The target is a bacterial PqqA binding protein: MAALTTQTIVRLTPTYRLQWEPVQNAYVLLYPEGMVTLNATAGEILTRCDGMHRVAEIIADLQRLYPETDAATHLSADVLEFMEIARNEGWLRTV

The starting nanobody, numbered sequentially along its chain: QVQLQESGGGLVQPGGSLRLSCTASESFLYIDYMGWYRQISGKERELVARIETMAGSTDYSDSVKGRFTITRDNTKNTVYLQMNSLKRGDTAVYYCNALKSLYGPPEDIWGQGTQVTVSS

Computed backbone of the complex, before any changes:
């Protein structure tokens, strides 16, 4: 399976649903057998994985959300690494 | 597994300053908070200072406000605790802590501890 790049387009796999859970004060990823609690940053990444935007565009939007973070290169590598984890877990697929 | 590497600490006179650092083996994206707790001999471990690694907001115990400052460098996965105007009551073992919570249950990761001694 080819590595994700900043030019890749990704989407949430249709069997998963991302939502905010007020009781847990967290994003959760729901699927038929259960759910996964996410930290805030993981949730913000996945909510942008809509099959319509390249990873580079998602990273640019996240930089606006986290303006005190490092240069785009460091954030880019981190986001790509998380997206590889999410793909391995079956949460994301490439378009 | 996240590993924490601590440095700094030592012996200092009352009124002096020290700087602690703590480097995580993983990116701050995977970590909600980093900071320090301390254990004064004979007491429970207590929060000193923490910072949200991505958002940058800080939280300090009342006993250190105005004297201690926590900062972060996301490019080095490192947080720093600048401790000024140190008092004998600040003598403790200081433990770096990271709250890892990318997905699944949150997990506290602890460093091995750094002795800070304020004595004349």
């Amino acid at each position: 399976m080819a590595a994700l790049t900043t030019q890749t387009i990704v989407r949430l796999t249709p069997t998963y649903r991302l939502q905010w859970e007020p009781v847990q004060n967290a994003y959760v990823l729901l699927y038929p057998e259960g759910m996964v609690t996410l930290n805030a940053t993981a949730g913000e990444i996945l909510t942008r994985c809509d099959g319509m935007h390249r990873v580079a565009e998602i990273i640019a939007d996240l930089q606006r959300l986290y303006p005190e973070t490092d240069a785009a290169t460091h954030l880019s590598a981190d986001v790509l690494e998380f997206m590889e984890i999410a793909r391995n877990e079956g949460w994301l697929r490439t378009v | 597994q996240v590993q924490l590497q601590e440095s700094g600490g030592g012996l200092v006179q009352p009124g002096g300053s020290l700087r602690l650092s703590c480097t995580a083996s993983e990116s701050f994206l995977y970590i909600d908070y980093m900071g320090w707790y301390r254990q004064i001999s004979g007491k429970e471990r207590e929060l000193v200072a923490r910072i949200e690694t991505m958002a940058g907001s800080t939280d300090y115990s009342d006993s250190v406000k105005g004297r201690f400052t926590i900062t972060r460098d996301n490019t080095k996965n490192t947080v720093y605790l600048q401790m000024n105007s140190l008092k004998r009551g600040d003598t403790a073992v200081y433990y770096c802590n990271a709250l890892k919570s990318l997905y699944g249950p949150p997990e506290d990761i602890w460093g091995q501890g750094t002795q800070v001694t304020v004595s004349s």

Every structure and outcome here is a computed prediction, with nothing measured in a laboratory.

Problem. Asp32Tyr, Met54Thr and Tyr103Trp together would impair predicted recognition of the target. True?

Solution. True, predicted recognition is impaired. In the starting binder, Asp32 (CDR1) hydrogen-bonds to target Asn39, Met54 (CDR2) rests on target Tyr66, and Tyr103 (CDR3) lies against target Val36, Ile85 and Trp91. The variant cannot be placed reliably, and no single change can be blamed.

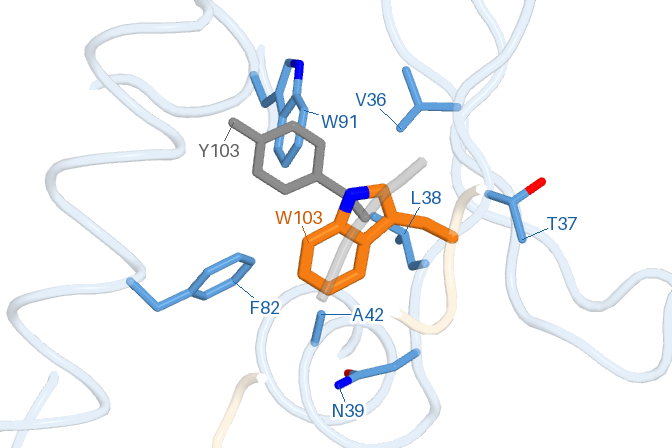
Tyr103Trp overlaid on the earlier pose near target Val36 and Trp91, with the old side chain gray, the new orange and target residues blue. The close-ups each come from a single predicted structure, whose polar contacts are dashed; only those that persist from model to model count as bonds in the text.

Problem. Are Asp32Thr and Ser101Thr predicted to raise affinity together?

Solution. No, they reduce predicted affinity. Both original residues hydrogen-bond to target Asn39, with Ser101 in CDR3 doing so backbone to backbone. Branched threonines may disturb that arrangement, but the variant's position is too uncertain to tell.

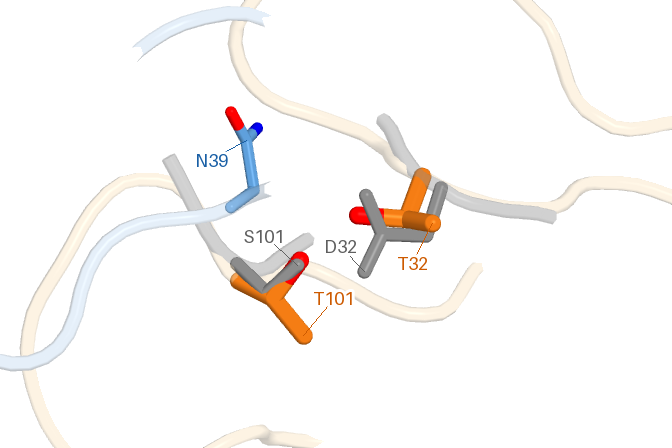
Ser101Thr and Asp32Thr beside target Asn39.

Problem. Does modelled binding survive Leu29Tyr intact?

Solution. No, modelled binding weakens. Leu29 in CDR1 sits against target Thr41 and Asp78, and its backbone bonds to target Asn39. No dependable pose emerges with tyrosine, whose rigid ring may be too large here.

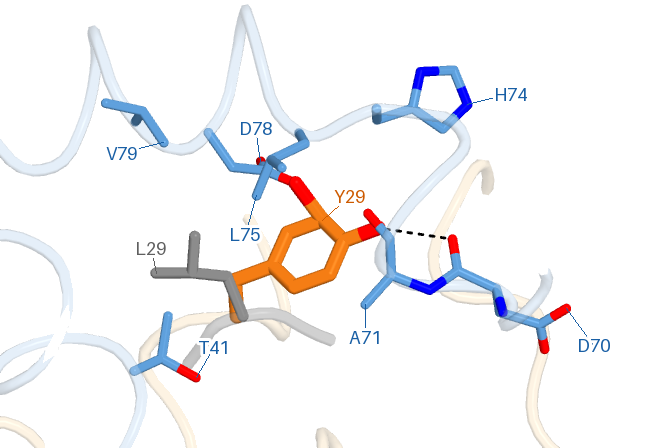
Leu29Tyr near target Thr41, Leu75 and Asp78.

Problem. Ser101Leu would impair predicted recognition. True?

Solution. True, recognition is predicted to suffer. Leucine could in principle keep serine's backbone bond to target Asn39, yet the docking becomes uncertain. A bulkier side chain perhaps alters the loop's shape.

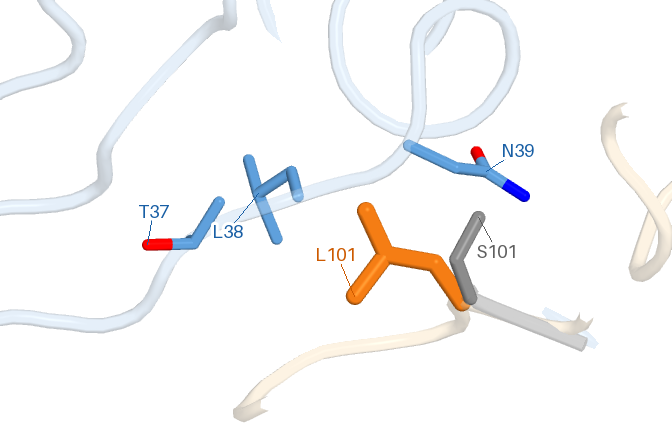
Ser101Leu beside target Thr37, Leu38 and Asn39.

Problem. Is Leu29Arg with Ser101Leu a predicted gain in affinity?

Solution. No, predicted affinity falls sharply. Both positions originally bond to target Asn39, and the variant finds no clear placement. It fares worse than Ser101Leu alone, suggesting that a long, charged arginine suits leucine's place by target Thr41 poorly.

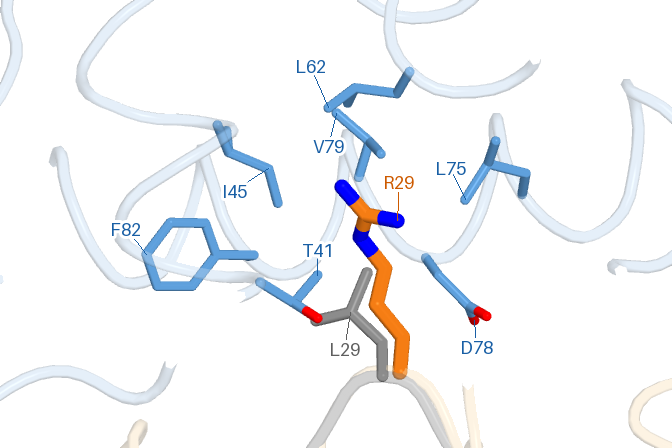
Leu29Arg overlaid on the earlier pose near target Thr41, Leu75 and Asp78.

Problem. Does modelled binding survive Ser101Leu with Gly104Ser intact?

Solution. No, it weakens in the model. Ser101 and Gly104 tie the CDR3 backbone to that of target Asn39 and Thr37, whereas the variant's contacts are unresolved. Ser101Leu already costs something alone, so serine at 104 need not be responsible.

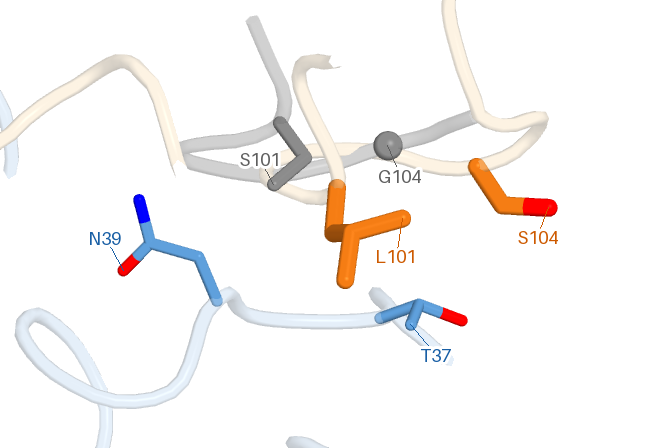
Ser101Leu and Gly104Ser beside target Thr37 and Asn39.

Problem. Tyr103Phe would impair predicted recognition. True?

Solution. Not true; predicted recognition improves, and this variant becomes the current lead. Without its hydroxyl, the ring leaves target Val36 but stays on Ile85 and Trp91, nonpolar partners that plausibly favor it in this pose. Binder Leu29 gains target Val79 and Phe82, although binder Tyr30 loses its hydrogen bond to target Glu81, and Asp32 and Ser101 lose theirs to target Asn39.

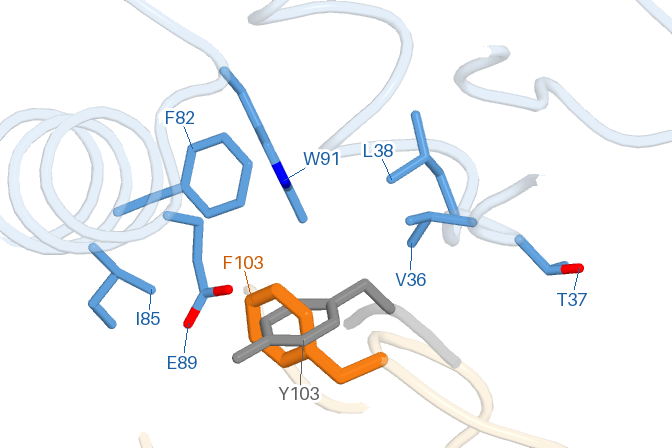
Tyr103Phe near target Val36, Ile85 and Trp91.

Problem. Are Tyr30Phe, Thr53Pro and Phe103Tyr predicted to raise affinity together?

Solution. No, predicted affinity drops steeply. In CDR1, position 30 gives up a hydrogen bond to the backbone of target Phe82 and trades target Ile85 for Ile45 and Asp78. Tyr103 regains target Val36 and bonds to Glu89. Position 53 has no lasting contact either way, though proline could distort CDR2. The contacts do not single out a cause.

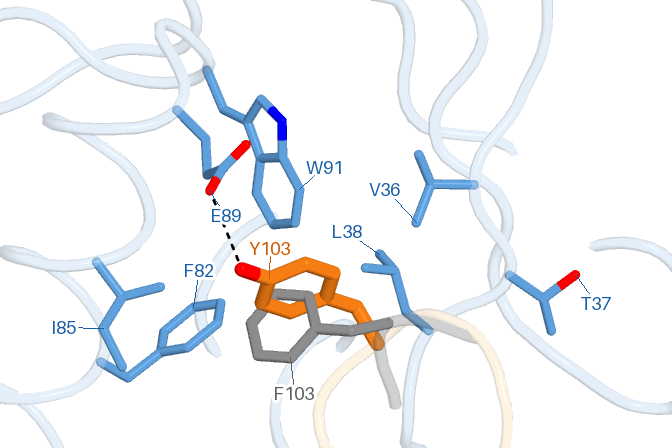
Phe103Tyr near target Val36, Glu89 and Trp91.

Problem. Does modelled binding survive Tyr30Phe with Thr58Ala intact?

Solution. Yes, modelled binding improves, and both changes join the current lead. Phe30 loses tyrosine's hydrogen bond but lies against target Glu81, Phe82 and Ile85, while binder Phe103 adds target Phe82 and Glu89. Position 58 in CDR2 stays off the interface. Better nonpolar packing is a plausible reason, though neither change is tested alone.

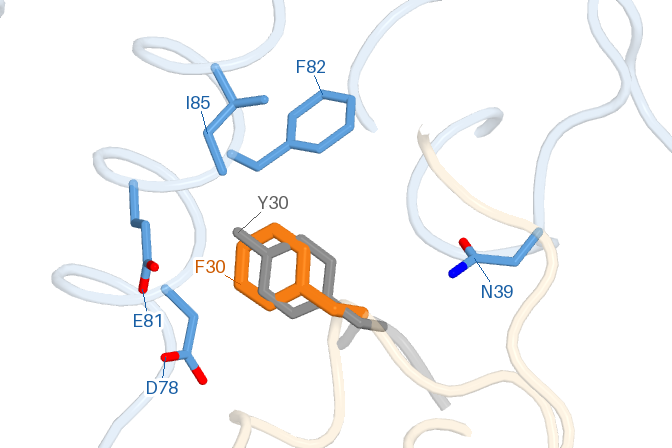
Tyr30Phe near target Glu81, Phe82 and Ile85.

Problem. Met54Val would impair predicted recognition. True?

Solution. True, predicted recognition is badly impaired. Met54 reaches target Thr41 and Tyr66 in the current lead, and with valine no trustworthy complex forms. Like the threonine tried earlier, valine is short and branched, and may not span the gap.

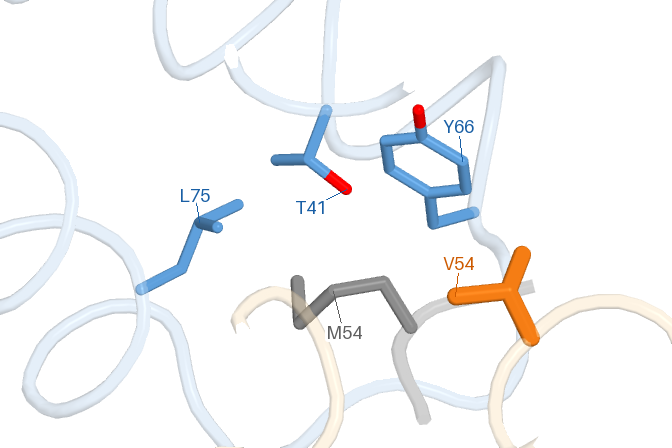
Met54Val near target Thr41 and Tyr66.

Problem. Is Phe103Tyr with Gly104Glu a predicted gain in affinity?

Solution. No, predicted affinity is greatly reduced. Phe103 covers target Phe82, Ile85, Glu89 and Trp91, while Gly104 now has no regular partner. The variant's placement is uncertain; the added polar groups may not suit the loop as it currently sits.

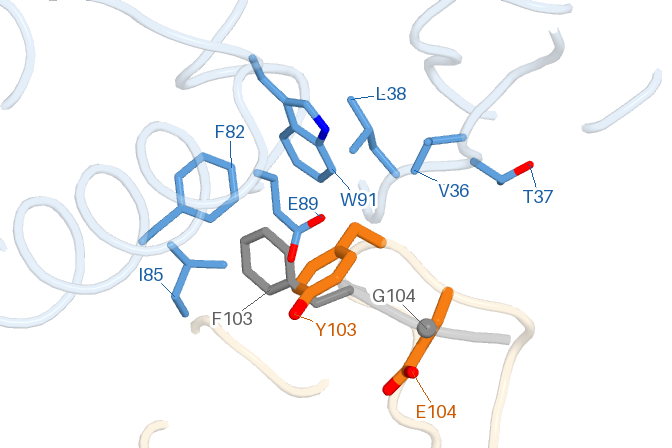
Phe103Tyr and Gly104Glu near target Thr37, Ile85 and Trp91.

Problem. Does modelled binding survive Asp32Thr with Leu102Tyr intact?

Solution. Yes, modelled binding is about the same, and the current lead stays. Position 32 only grazes target Asn39 either way. In CDR3, Leu102 touches target Ala42 and Phe82, whereas Tyr102 lies on Phe82 and Ile85 and bonds to the Asn39 backbone. The binder shifts: its Ser27 gains a backbone bond to target Asp78, but Leu29 loses contacts and Glu26 nears the like charges of target Asp78 and Glu81. These effects may cancel.

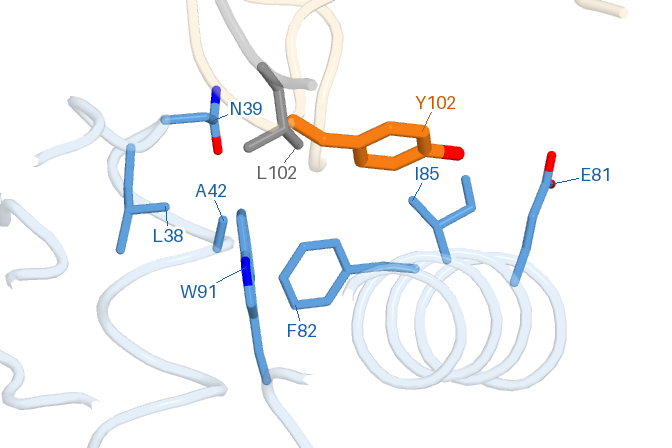
Leu102Tyr near target Asn39, Phe82 and Ile85.

Problem. Phe30Trp would impair predicted recognition. True?

Solution. True, the predicted damage is severe. Phe30 fits against target Glu81, Phe82 and Ile85, but the tryptophan variant has no convincing pose. Its double ring is probably harder to accommodate.

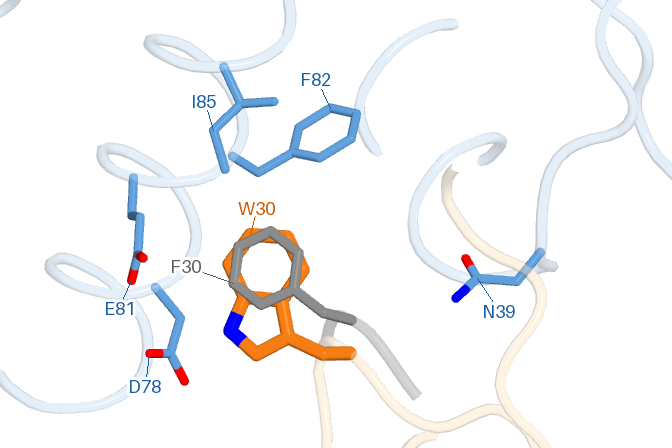
Phe30Trp near target Glu81, Phe82 and Ile85.

Problem. Are Leu102Ala and Phe103Leu predicted to raise affinity together?

Solution. No, they cut predicted affinity heavily. The original pair covers target Ala42, Phe82, Ile85, Glu89 and Trp91. Shrinking both likely leaves too little nonpolar surface, though the new contacts cannot be established.

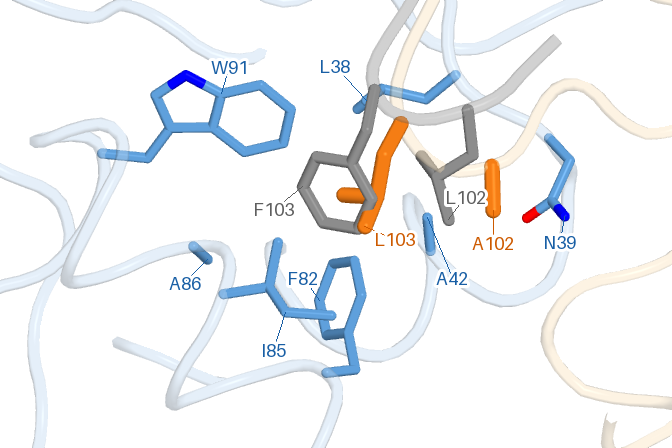
Phe103Leu and Leu102Ala near target Ala42, Phe82 and Trp91.

Problem. Does modelled binding survive Ile31Asn with Phe103Met intact?

Solution. No, modelled binding is far weaker, with no settled pose. Ile31 in CDR1 only brushes target Asn39 but might support its own loop. Flexible methionine may be a poor substitute for a flat ring against target Ile85 and Trp91. Either change could be responsible.

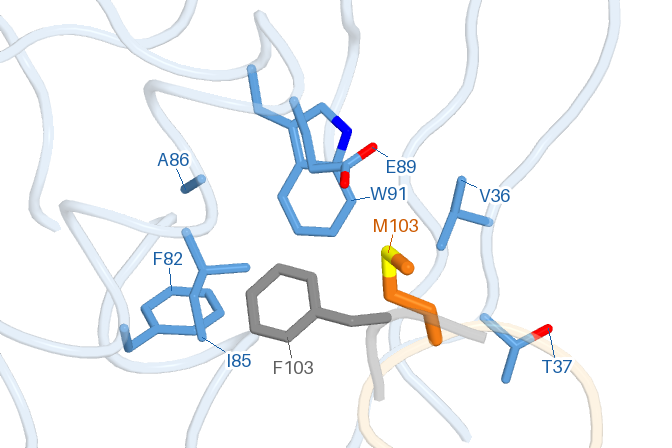
Phe103Met near target Phe82, Ile85 and Trp91.

Problem. Phe30Met, Ile31Met and Asp32Ile together would impair predicted recognition. True?

Solution. True, predicted recognition deteriorates greatly. The ring on target Glu81, Phe82 and Ile85 disappears, along with two side chains that skim target Asn39. Rewriting this stretch may reshape CDR1, but the docking is too doubtful to say.

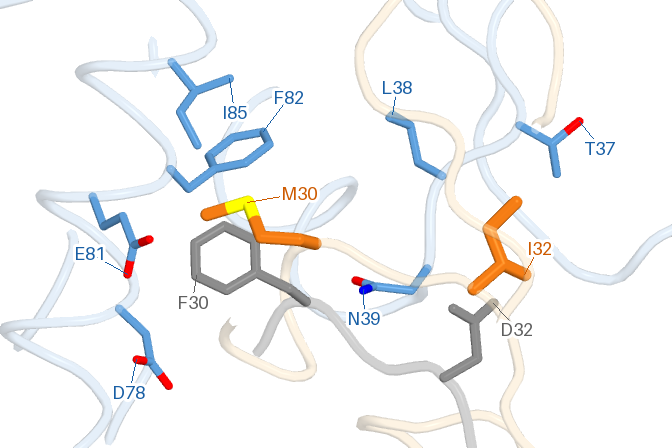
Phe30Met and Asp32Ile near target Asn39, Phe82 and Ile85.

Problem. Are Leu102Tyr, Phe103Tyr and Gly104Glu predicted to raise affinity together?

Solution. Yes, predicted affinity improves, and all three enter the current lead. The binder shifts, again bringing its Glu26 near target Asp78 and Glu81. Tyr102 bonds to the backbone of target Asn39 and covers Phe82 and Ile85, both previously under Phe103. Tyr103 keeps target Trp91 and moves onto Val36 and Leu38, while Glu104 lies against target Thr37 and pairs with its backbone. The latter two changes fare badly without Tyr102, which suggests that it enables a pose that suits them.

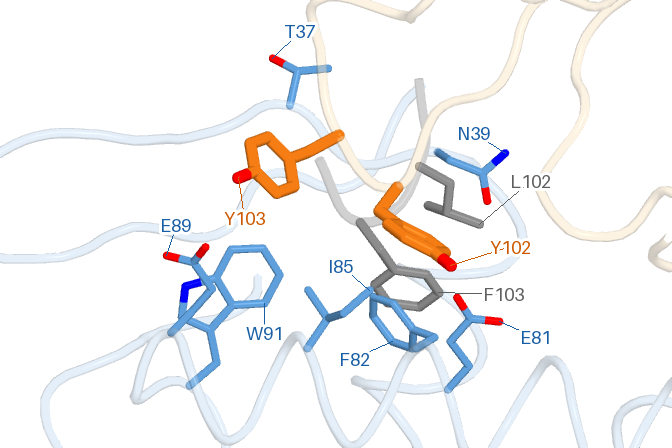
Phe103Tyr and Leu102Tyr near target Asn39, Phe82 and Trp91, with the old binder overlaid on the new pose.

Problem. Does modelled binding survive Glu26Ile intact?

Solution. No, the model has it weakening. Isoleucine removes CDR1's like-charge encounter with target Asp78 and Glu81 and touches Asp78, while binder Lys100 gains a salt bridge to Glu81. However, binder Ser27 loses a hydrogen bond to Asp78, Leu29 leaves target Leu75, and Phe30 leaves target Ala42. Those losses may outweigh the relief.

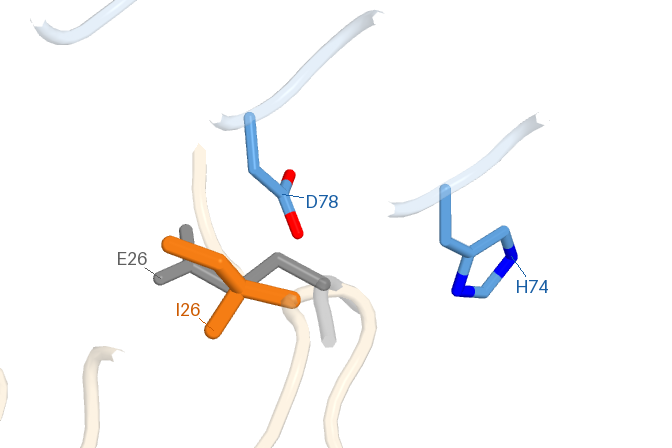
Glu26Ile near target His74 and Asp78.

Problem. Phe30Trp with Asp32Glu would impair predicted recognition. True?

Solution. True, predicted recognition is much poorer. Trp30 keeps phenylalanine's partners, now target Thr41, Ala42, Ile45, Asp78 and Phe82, and adds Asn39. Glu32 preserves aspartate's hydrogen bond to that Asn39. Binder Ser27 loses its backbone bond to target Asp78 and Leu29 leaves target Leu75, hinting that bulk displaces CDR1, but the contacts hardly explain so large a drop.

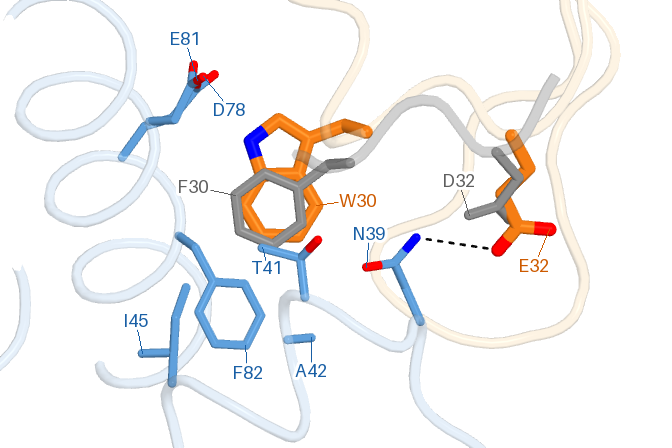
Phe30Trp and Asp32Glu near target Asn39, Ile45 and Phe82.

The best design overall carries Tyr30Phe, Thr58Ala, Leu102Tyr and Gly104Glu, with position 103 back at its original tyrosine. It is predicted to bind far better than the start, with moderate confidence in its interface.

Its sequence: QVQLQESGGGLVQPGGSLRLSCTASESFLFIDYMGWYRQISGKERELVARIETMAGSADYSDSVKGRFTITRDNTKNTVYLQMNSLKRGDTAVYYCNALKSYYEPPEDIWGQGTQVTVSS

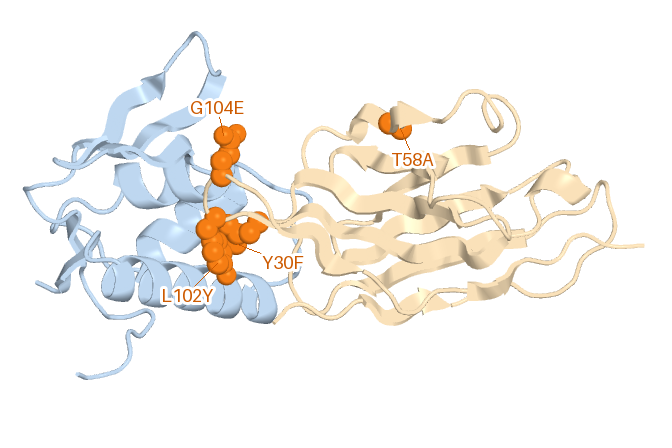
The final complex, with the target pale blue, the binder pale orange and side chains that differ from the start as orange spheres.

For this target, the predictions favor nonpolar packing on its helices combined with backbone pairing at its Thr37 and Asn39. In CDR1, they favor leucine at 29, against target Thr41, Tyr66 and Leu75, and phenylalanine at 30, among target Ala42, Ile45 and Phe82. Binder Ser27 and Asp32 supply hydrogen bonds to target Asp78 and Asn39. CDR2 does best with a long methionine at 54 reaching target Tyr66, and framework Arg72, never varied, forms a salt bridge with target Glu68.

In CDR3, the predictions favor a small serine at 101 and aromatic rings over target Phe82, Ile85 and Trp91. Phenylalanine is preferred at 103 beside Leu102, while the best combination is Tyr102, Tyr103 and Glu104 together. They disfavor tyrosine or arginine at 29, tryptophan at 30, valine at 54 and leucine at 101, and the variants lacking a ring at 103 fare poorly. Even replacing binder Glu26 with isoleucine to remove an apparent repulsion lowers predicted binding.